Biochemist: The target is a tetratricopeptide repeat protein from Lacticaseibacillus.

Target sequence: MFGSLFKKKDTQRHPSAVPKEGNQSLSTTEAAALTKKVAALTTQIEQITDDKDKRHLLYNQLGATQVKLGNDLEAIAAYEASVKDKEEFGDAYNALLNLYETQRKQAAKAKNDDDIQKWVTKTDALLDMSKRVMRSGFGC

Starting minibinder: PESAEEEFDELEEEFEVLEERLRRARRKVERRAGRGGSEEEREALEQRFQKQFQQFQRILARLYRRLRRELRRERRRRRRRRQ

Predicted structure:
């Protein structure tokens, strides 16, 4: 249980499907390799000026790497940047659904009504994006 | 469904039904959390909601795959009309 990786009150909850127990079992070597990968991906993304198709894929890799590290807020930021570059039903969409729900659950446990509403609003906006994807592929 | 537009309308409608069910289930959990109750009761409600959320994601993944197929078919139809 990587519950010690980031502190929650009362109950520890993992950010996505993979690393709840893995975060507690994530070795120093594995964490260092993933941190190095974050730095490399960040550098590659900074070098892209106008290729949104490529940049969104790199953001997906960055988000997935941050999830493995237990860095949920950083993962959210990366996947949100991916969606901004390219709205699609894909890895970023599915990951954000999970990450937003994890954040809502944590806010609910902390009884933080403002944060609950923040993550609910983000989830609803993500669900609304699916309607745009359906209609834009049809309506062109 | 007789046309691609009807298929997309049906998919959108199915998604809206699923979305509304999820919103109702979420509101129920949020109302119980606001009323207090024991920590064990709150955890049980959250666990039930998480199972519903996982079911929603599985159904959504199916709708997503169906949507991808229909978009691919529509692209091929447009290409043929131009030829």
């Amino acid at each position: 249980m990587f519950g010690s990786l980031f502190k929650k009150k009362d109950t520890q909850r993992h950010p996505s499907a993979v690393p709840k127990e893995g975060n507690q079992s994530l070795s120093t070597t594995e964490a260092a390799a993933l941190t190095k990968k974050v730095a490399a991906l960040t550098t590659q993304i900074e070098q892209i000026t106008d290729d949104k198709d490529k940049r969104h894929l790199l953001y997906n890799q960055l988000g997935a790497t941050q999830v493995k590290l237990g860095n949920d807020l950083e993962a959210i930021a990366a996947y949100e940047a991916s969606v901004k570059d390219k709205e699609e039903f894909g890895d970023a969409y599915n990951a954000l659904l999970n990450l937003y729900e994890t954040q809502r659950k944590q806010a609910a446990k902390a009884k933080n009504d403002d944060d609950i509403q923040k993550w609910v609003t983000k989830t609803d906006a993500l669900l609304d994006m699916s309607k745009r994807v359906m209609r834009s592929g049809f309506g062109c | 469904p007789e046309s691609a537009e009807e298929e997309f309308d049906e998919l959108e409608e199915e998604f809206e039904v699923l979305e509304e069910r999820l919103r109702r289930a979420r509101r129920k959990v949020e109302r119980r959390a606001g009323r207090g109750g024991s920590e064990e009761e709150r955890e049980a409600l959250e666990q039930r909601f998480q199972k519903q959320f996982q079911q929603f994601q599985r159904i959504l993944a199916r709708l997503y795959r169906r949507l991808r197929r229909e978009l691919r078919r529509e692209r091929r139809r447009r290409r043929r009309r131009r030829q």

Structural biologist: All the structures and binding outcomes here are computer predictions, not measurements.

Biochemist: The first design puts E5R in the binder's first helix. How does it fare?

Structural biologist: It ranks about level with the start, which remains the baseline, our best design so far. The binder's E5 lies against the target's F138, while arginine finds no lasting partner. That contact seems dispensable, and small shifts elsewhere bring no net change.

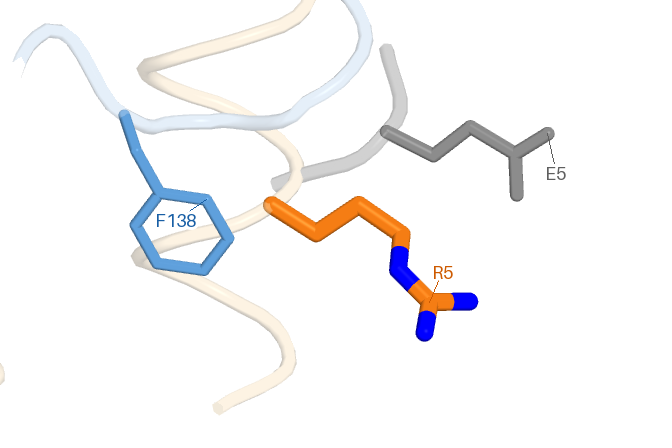
The E5R replacement near target F138, with the old side chain gray, the new one orange and target residues blue. Here and below, any dashes link polar atoms that lie close in one sampled model; the text follows the consensus of the predictions, so the two can differ.

Biochemist: What about E39T, in the second helix?

Structural biologist: The ranking holds steady, so E39 stays. The glutamate only grazes the target's K109, and the shorter threonine makes no consistent contact, so there is probably little to lose.

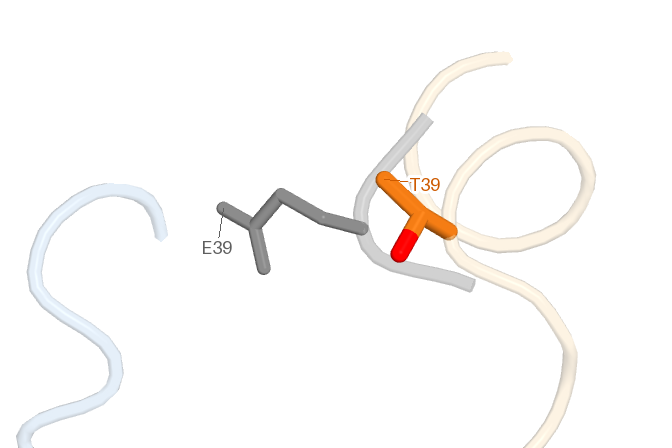
E39T, with the old binder overlaid on the new pose and no target residue near enough to draw.

Biochemist: And E43D?

Structural biologist: No appreciable change, and it is not kept. Aspartate retains the charge on a shorter side chain, but neither residue engages the target steadily.

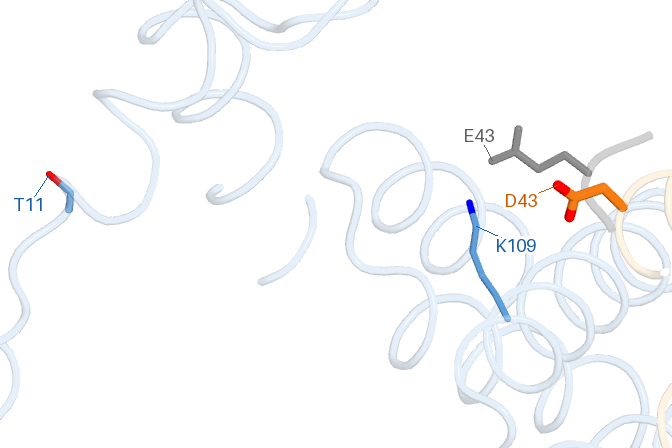
E43D shown with target T11 and K109.

Biochemist: What does E46A do?

Structural biologist: It is expected to reduce affinity sharply and is dropped. The binder's E46 forms a salt bridge with the target's R104 and rests against K105, although it also sits near the like-charged E101. Alanine has neither the charge nor the reach for that bridge, which may explain the loss. The model cannot place this binder reliably, however, so its new contacts are unknown.

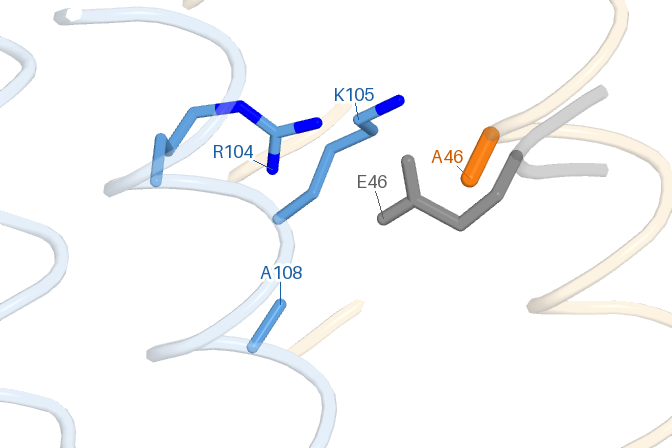
E46A shown with target R104, K105 and A108.

Biochemist: How does E43T compare?

Structural biologist: It ties with the baseline, which stands. Threonine removes the charge and, like glutamate, has no regular partner on the target.

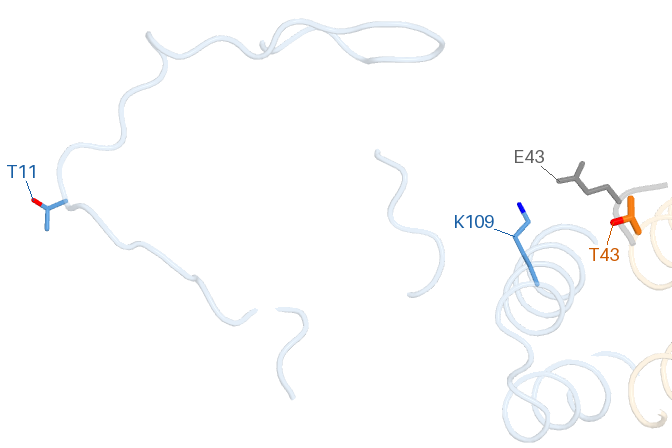
E43T shown with target T11 and K109.

Biochemist: Next is L67F, farther along the second helix.

Structural biologist: That ranks better and becomes the baseline. Leucine lies against the target's F89 and M134, and phenylalanine keeps both while reaching V133. The broader ring probably covers this hydrophobic patch more fully, shielding more of it from water.

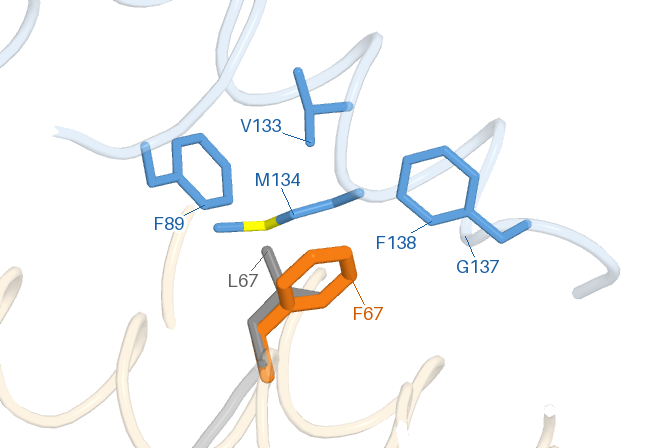
L67F shown with target F89, V133, M134, G137 and F138.

Biochemist: What happens with F8Y+Q50R?

Structural biologist: The pair ranks far worse, and neither is kept. In the first helix, tyrosine meets the target's F138, where F8 has no steady hold in this baseline. In the second, Q50 hydrogen-bonds to the target's E101 and leans on E101 and K105, all of which arginine gives up. A positive charge near K105 could be unwelcome, but the two replacements cannot be judged separately.

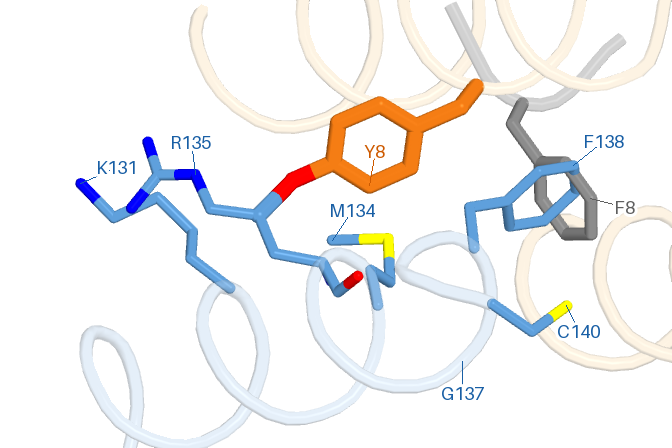
F8Y, from F8Y+Q50R, shown with target residues including M134, R135 and F138.

Biochemist: And R26N+R78N, one in each helix?

Structural biologist: A large drop in affinity is predicted, so both arginines stay. The binder's R26 lies on the target's V120 and forms a salt bridge with D124. Asparagine still touches V120 and hydrogen-bonds to its backbone and to D124, but the charge pairing is gone. At 78, a glancing contact around the target's F138 and C140 disappears. The binder's F67 also slips off F89 and V133. The lost bridge is a plausible cause, though not an isolated one.

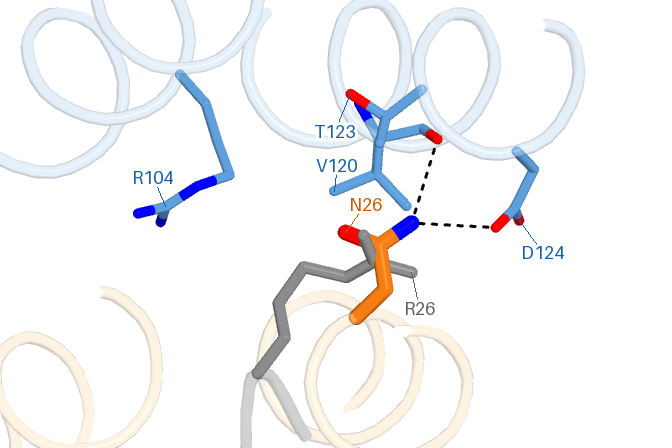
R26N, from R26N+R78N, shown with target R104, V120, T123 and D124.

Biochemist: What comes of Y64W?

Structural biologist: It is expected to enhance affinity and joins L67F in the baseline. Tyrosine, in the second helix, rests on the target's F89, while tryptophan extends to S130 and M134 as well. Its larger ring system appears to fill more of the surface beside the binder's F67, even though F67 loses touch with V133.

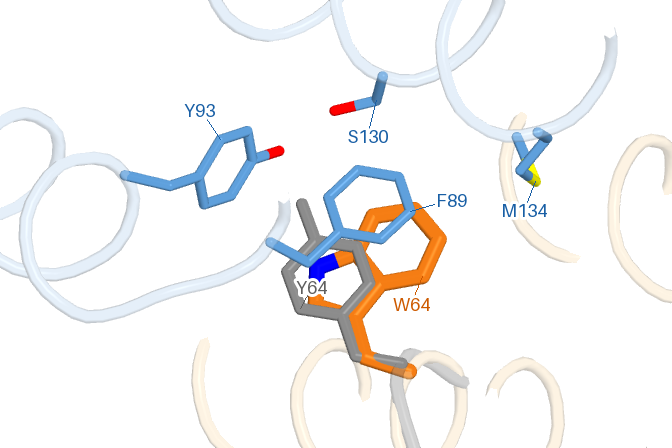
Y64W shown with target F89, Y93, S130 and M134.

Biochemist: How about F8V+R68K?

Structural biologist: This design ranks better, and both replacements carry forward. Phenylalanine at 8 touches the target's F138 in the current baseline, and the smaller valine nestles against both F138 and R135. At 68, arginine only brushes the target's F89, whereas lysine lies along it and hydrogen-bonds to its backbone. The binder's F67 also regains V133 and, along with E74, meets F138. This end of the interface seems to fit more closely, but either replacement or both could be responsible.

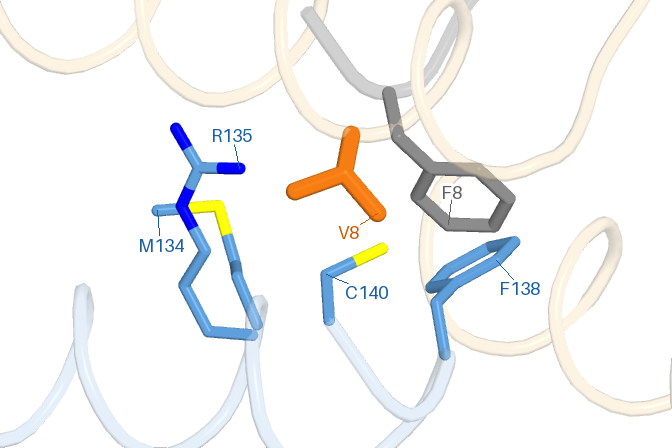
F8V, from F8V+R68K, shown with target M134, R135, F138 and C140.

Biochemist: What is the result for F49K?

Structural biologist: It ranks worse, so F49 stays. The ring, in the second helix, lies across the target's E101 and R104, whose side chains offer nonpolar stems despite their charged tips. Lysine loses E101 and brings a positive charge close to R104. Less packing and added repulsion are the likely costs.

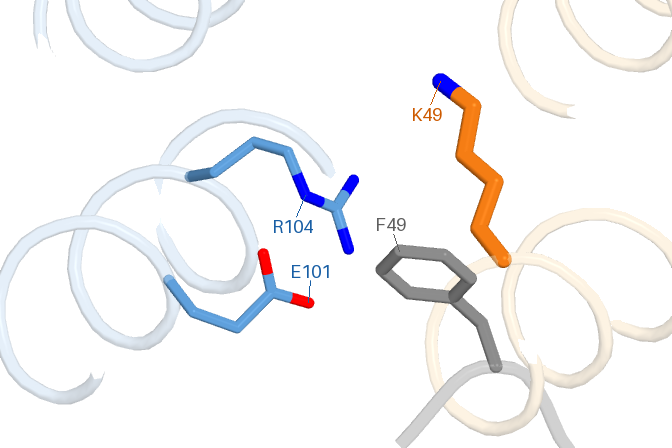
F49K shown with target E101 and R104.

Biochemist: And L71M?

Structural biologist: Predicted affinity is essentially unchanged, and leucine is retained. It touches the target's G137 and F138, while the more flexible methionine settles on neither. The contacts don't explain why that costs so little.

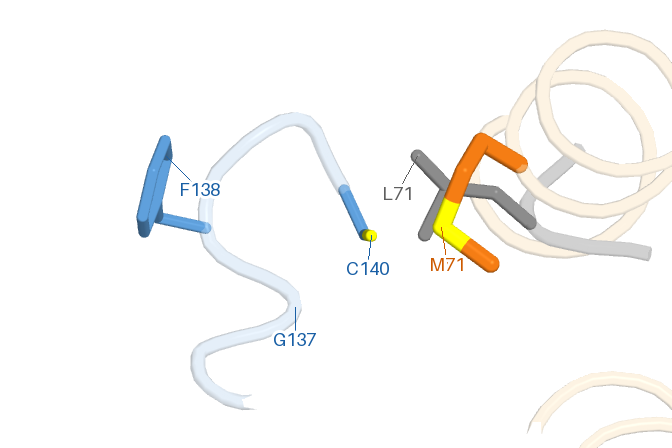
L71M shown with target G137, F138 and C140.

Biochemist: Back in the first helix, what does E12A do?

Structural biologist: It is expected to reduce affinity and is set aside. The binder's E12 makes a salt bridge with the target's R135 and packs against M134. Alanine loses the bridge and hardly reaches M134, suggesting that glutamate's charge and length are useful here.

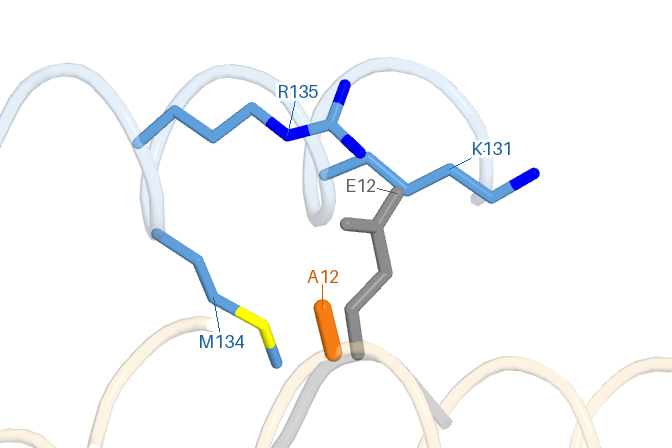
E12A shown with target K131, M134 and R135.

Biochemist: How does F15H+R32L come out?

Structural biologist: Worse than the baseline, so neither is adopted. The binder's F15 sits among the target's L127, S130, K131 and M134. Histidine keeps M134 and hydrogen-bonds to S130, but no longer packs against L127 or K131. The binder's F67 also leaves F89 and V133. Position 32 has no stable contact before or after, which makes the more polar ring at 15 the likelier cause, without ruling out R32L.

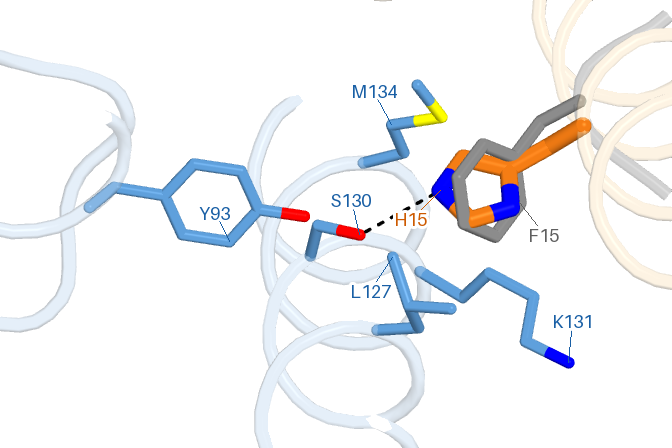
F15H, from F15H+R32L, shown with target Y93, L127, S130, K131 and M134.

Biochemist: What about E5W?

Structural biologist: The ranking hardly moves, and E5 remains. Glutamate now just skims the target's C140, and tryptophan lies against F138. As with arginine, the choice at this edge of the interface seems to matter little.

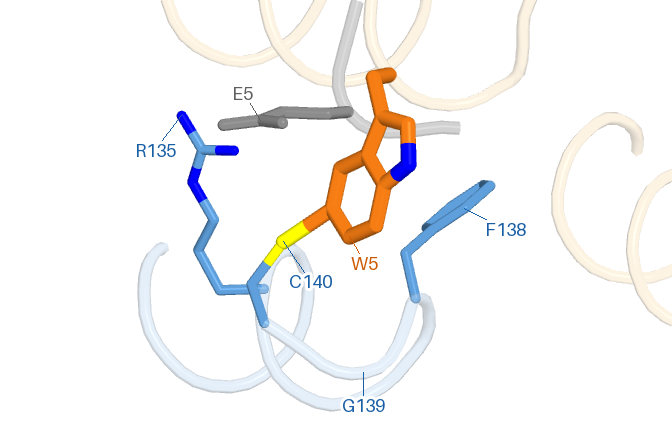
E5W shown with target R135, F138, G139 and C140.

Biochemist: And E43Y?

Structural biologist: It ranks about the same and is left out. Even a large aromatic side chain finds no steady target contact from this position.

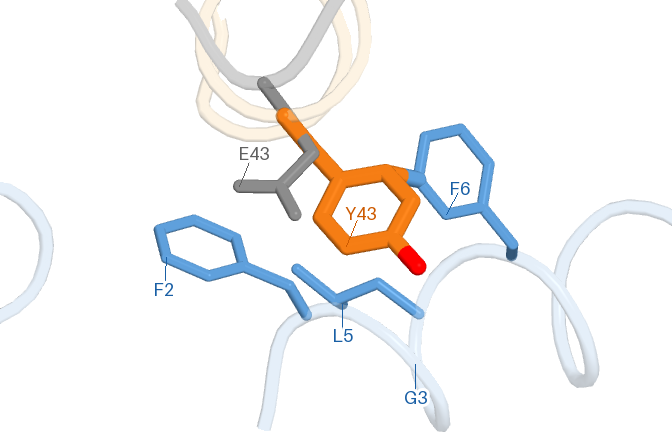
E43Y shown with target F2, G3, L5 and F6.

Biochemist: What do the predictions say about E19Y+F67T?

Structural biologist: Together they are expected to reduce affinity, so the baseline holds. The binder's E19, in the first helix, touches the target's L127 and forms a salt bridge with K131, though it is near the like-charged D128. Tyrosine keeps L127 and adds packing and hydrogen bonding with D124, but forfeits the bridge. Threonine at 67 only grazes the target's M134 and F138, where phenylalanine covers these along with F89 and V133. Losing that cover would fit the earlier gain from L67F, but E19Y may contribute too.

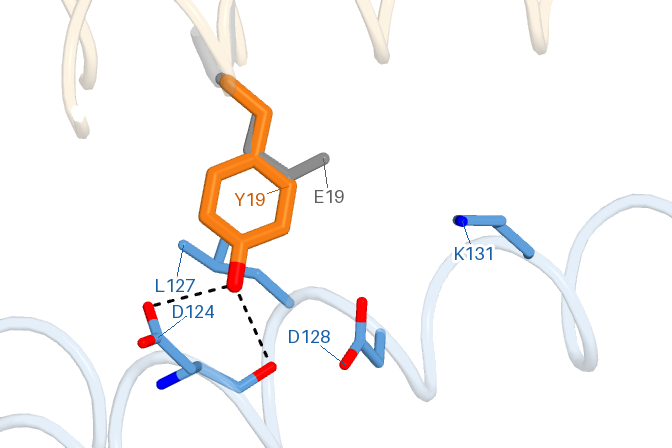
E19Y, from E19Y+F67T, shown with target D124, L127, D128 and K131.

Biochemist: How does F15Y do?

Structural biologist: It ranks worse and is not kept. Tyrosine stays against the target's S130 and M134 and hydrogen-bonds to the backbone of L127, but gives up phenylalanine's packing on L127 and K131. That packing also lapses with E5R and E43D at no cost, so it cannot be the whole explanation. Taken with histidine, the result suggests that a polar group suits this spot poorly, even when it finds a hydrogen bond.

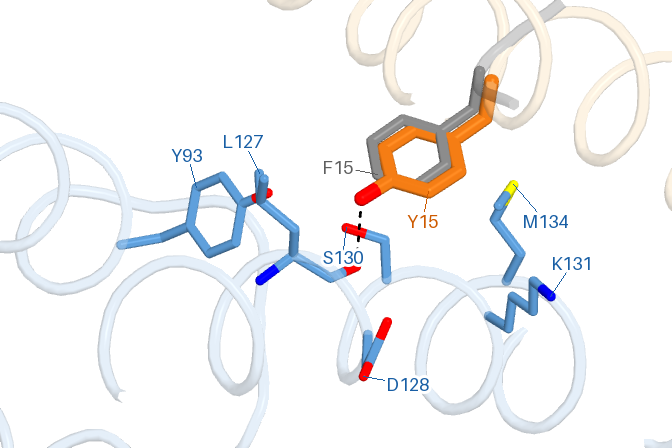
F15Y shown with target Y93, L127, D128, S130, K131 and M134.

Biochemist: And E43Q?

Structural biologist: It is on a par with the baseline, which stays as it is. Glutamine, like every other residue tried at 43, forms no lasting contact with the target.

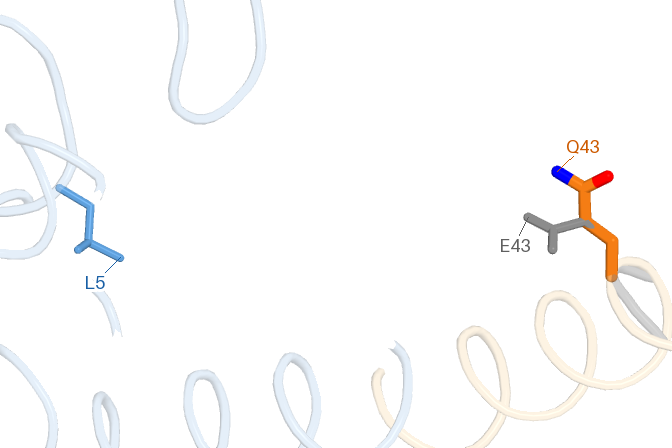
E43Q shown with target L5.

Biochemist: Which design is best overall?

Structural biologist: The one carrying F8V+Y64W+F67 in place of leucine and R68K, that is, F8V+Y64W+L67F+R68K. It ranks far better than the start, and its interface is modelled with confidence.

Final sequence: PESAEEEVDELEEEFEVLEERLRRARRKVERRAGRGGSEEEREALEQRFQKQFQQFQRILARLWRRFKRELRRERRRRRRRRQ

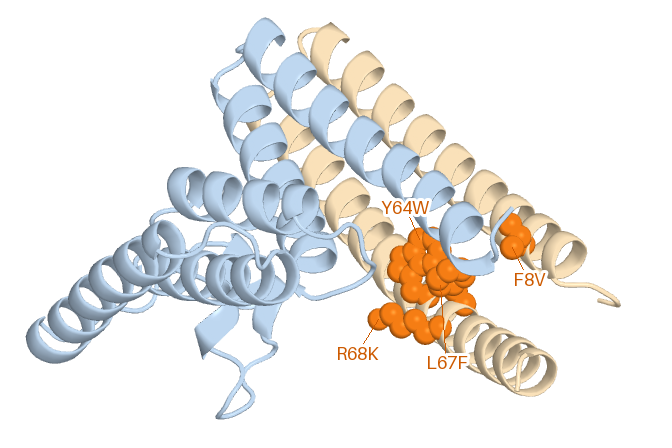
The final complex, with the target pale blue, the binder pale orange and the side chains that differ from the start as orange spheres.

Biochemist: So what does this target want from a binder?

Structural biologist: The predictions favor broad aromatic cover of the target's hydrophobic surface around F89, V133 and M134. Tryptophan at binder position 64 and phenylalanine at 67 each help when introduced alone. Phenylalanine is also preferred at 15, beside the target's L127 and M134, and at 49, across E101 and R104. Valine at 8 and lysine at 68 are favored as a pair. The binder's F53, F56, Q57 and L60 also line the interface, but are untested.

Around that packing, the predictions favor complementary charges, most clearly glutamate at binder positions 46 and 12, facing the target's R104 and R135. The binder's R26 and E19, paired with the target's D124 and K131, and Q50, near E101, look worth keeping, though each is only replaced alongside another residue.

They argue against trimming the glutamates at 12 and 46 to alanine, placing a positive charge at 49, or putting a polar ring at 15. The replacements tried at binder positions 5, 39, 43 and 71 make little difference, so the better prospects lie in filling the hydrophobic patch while preserving the salt bridges around it.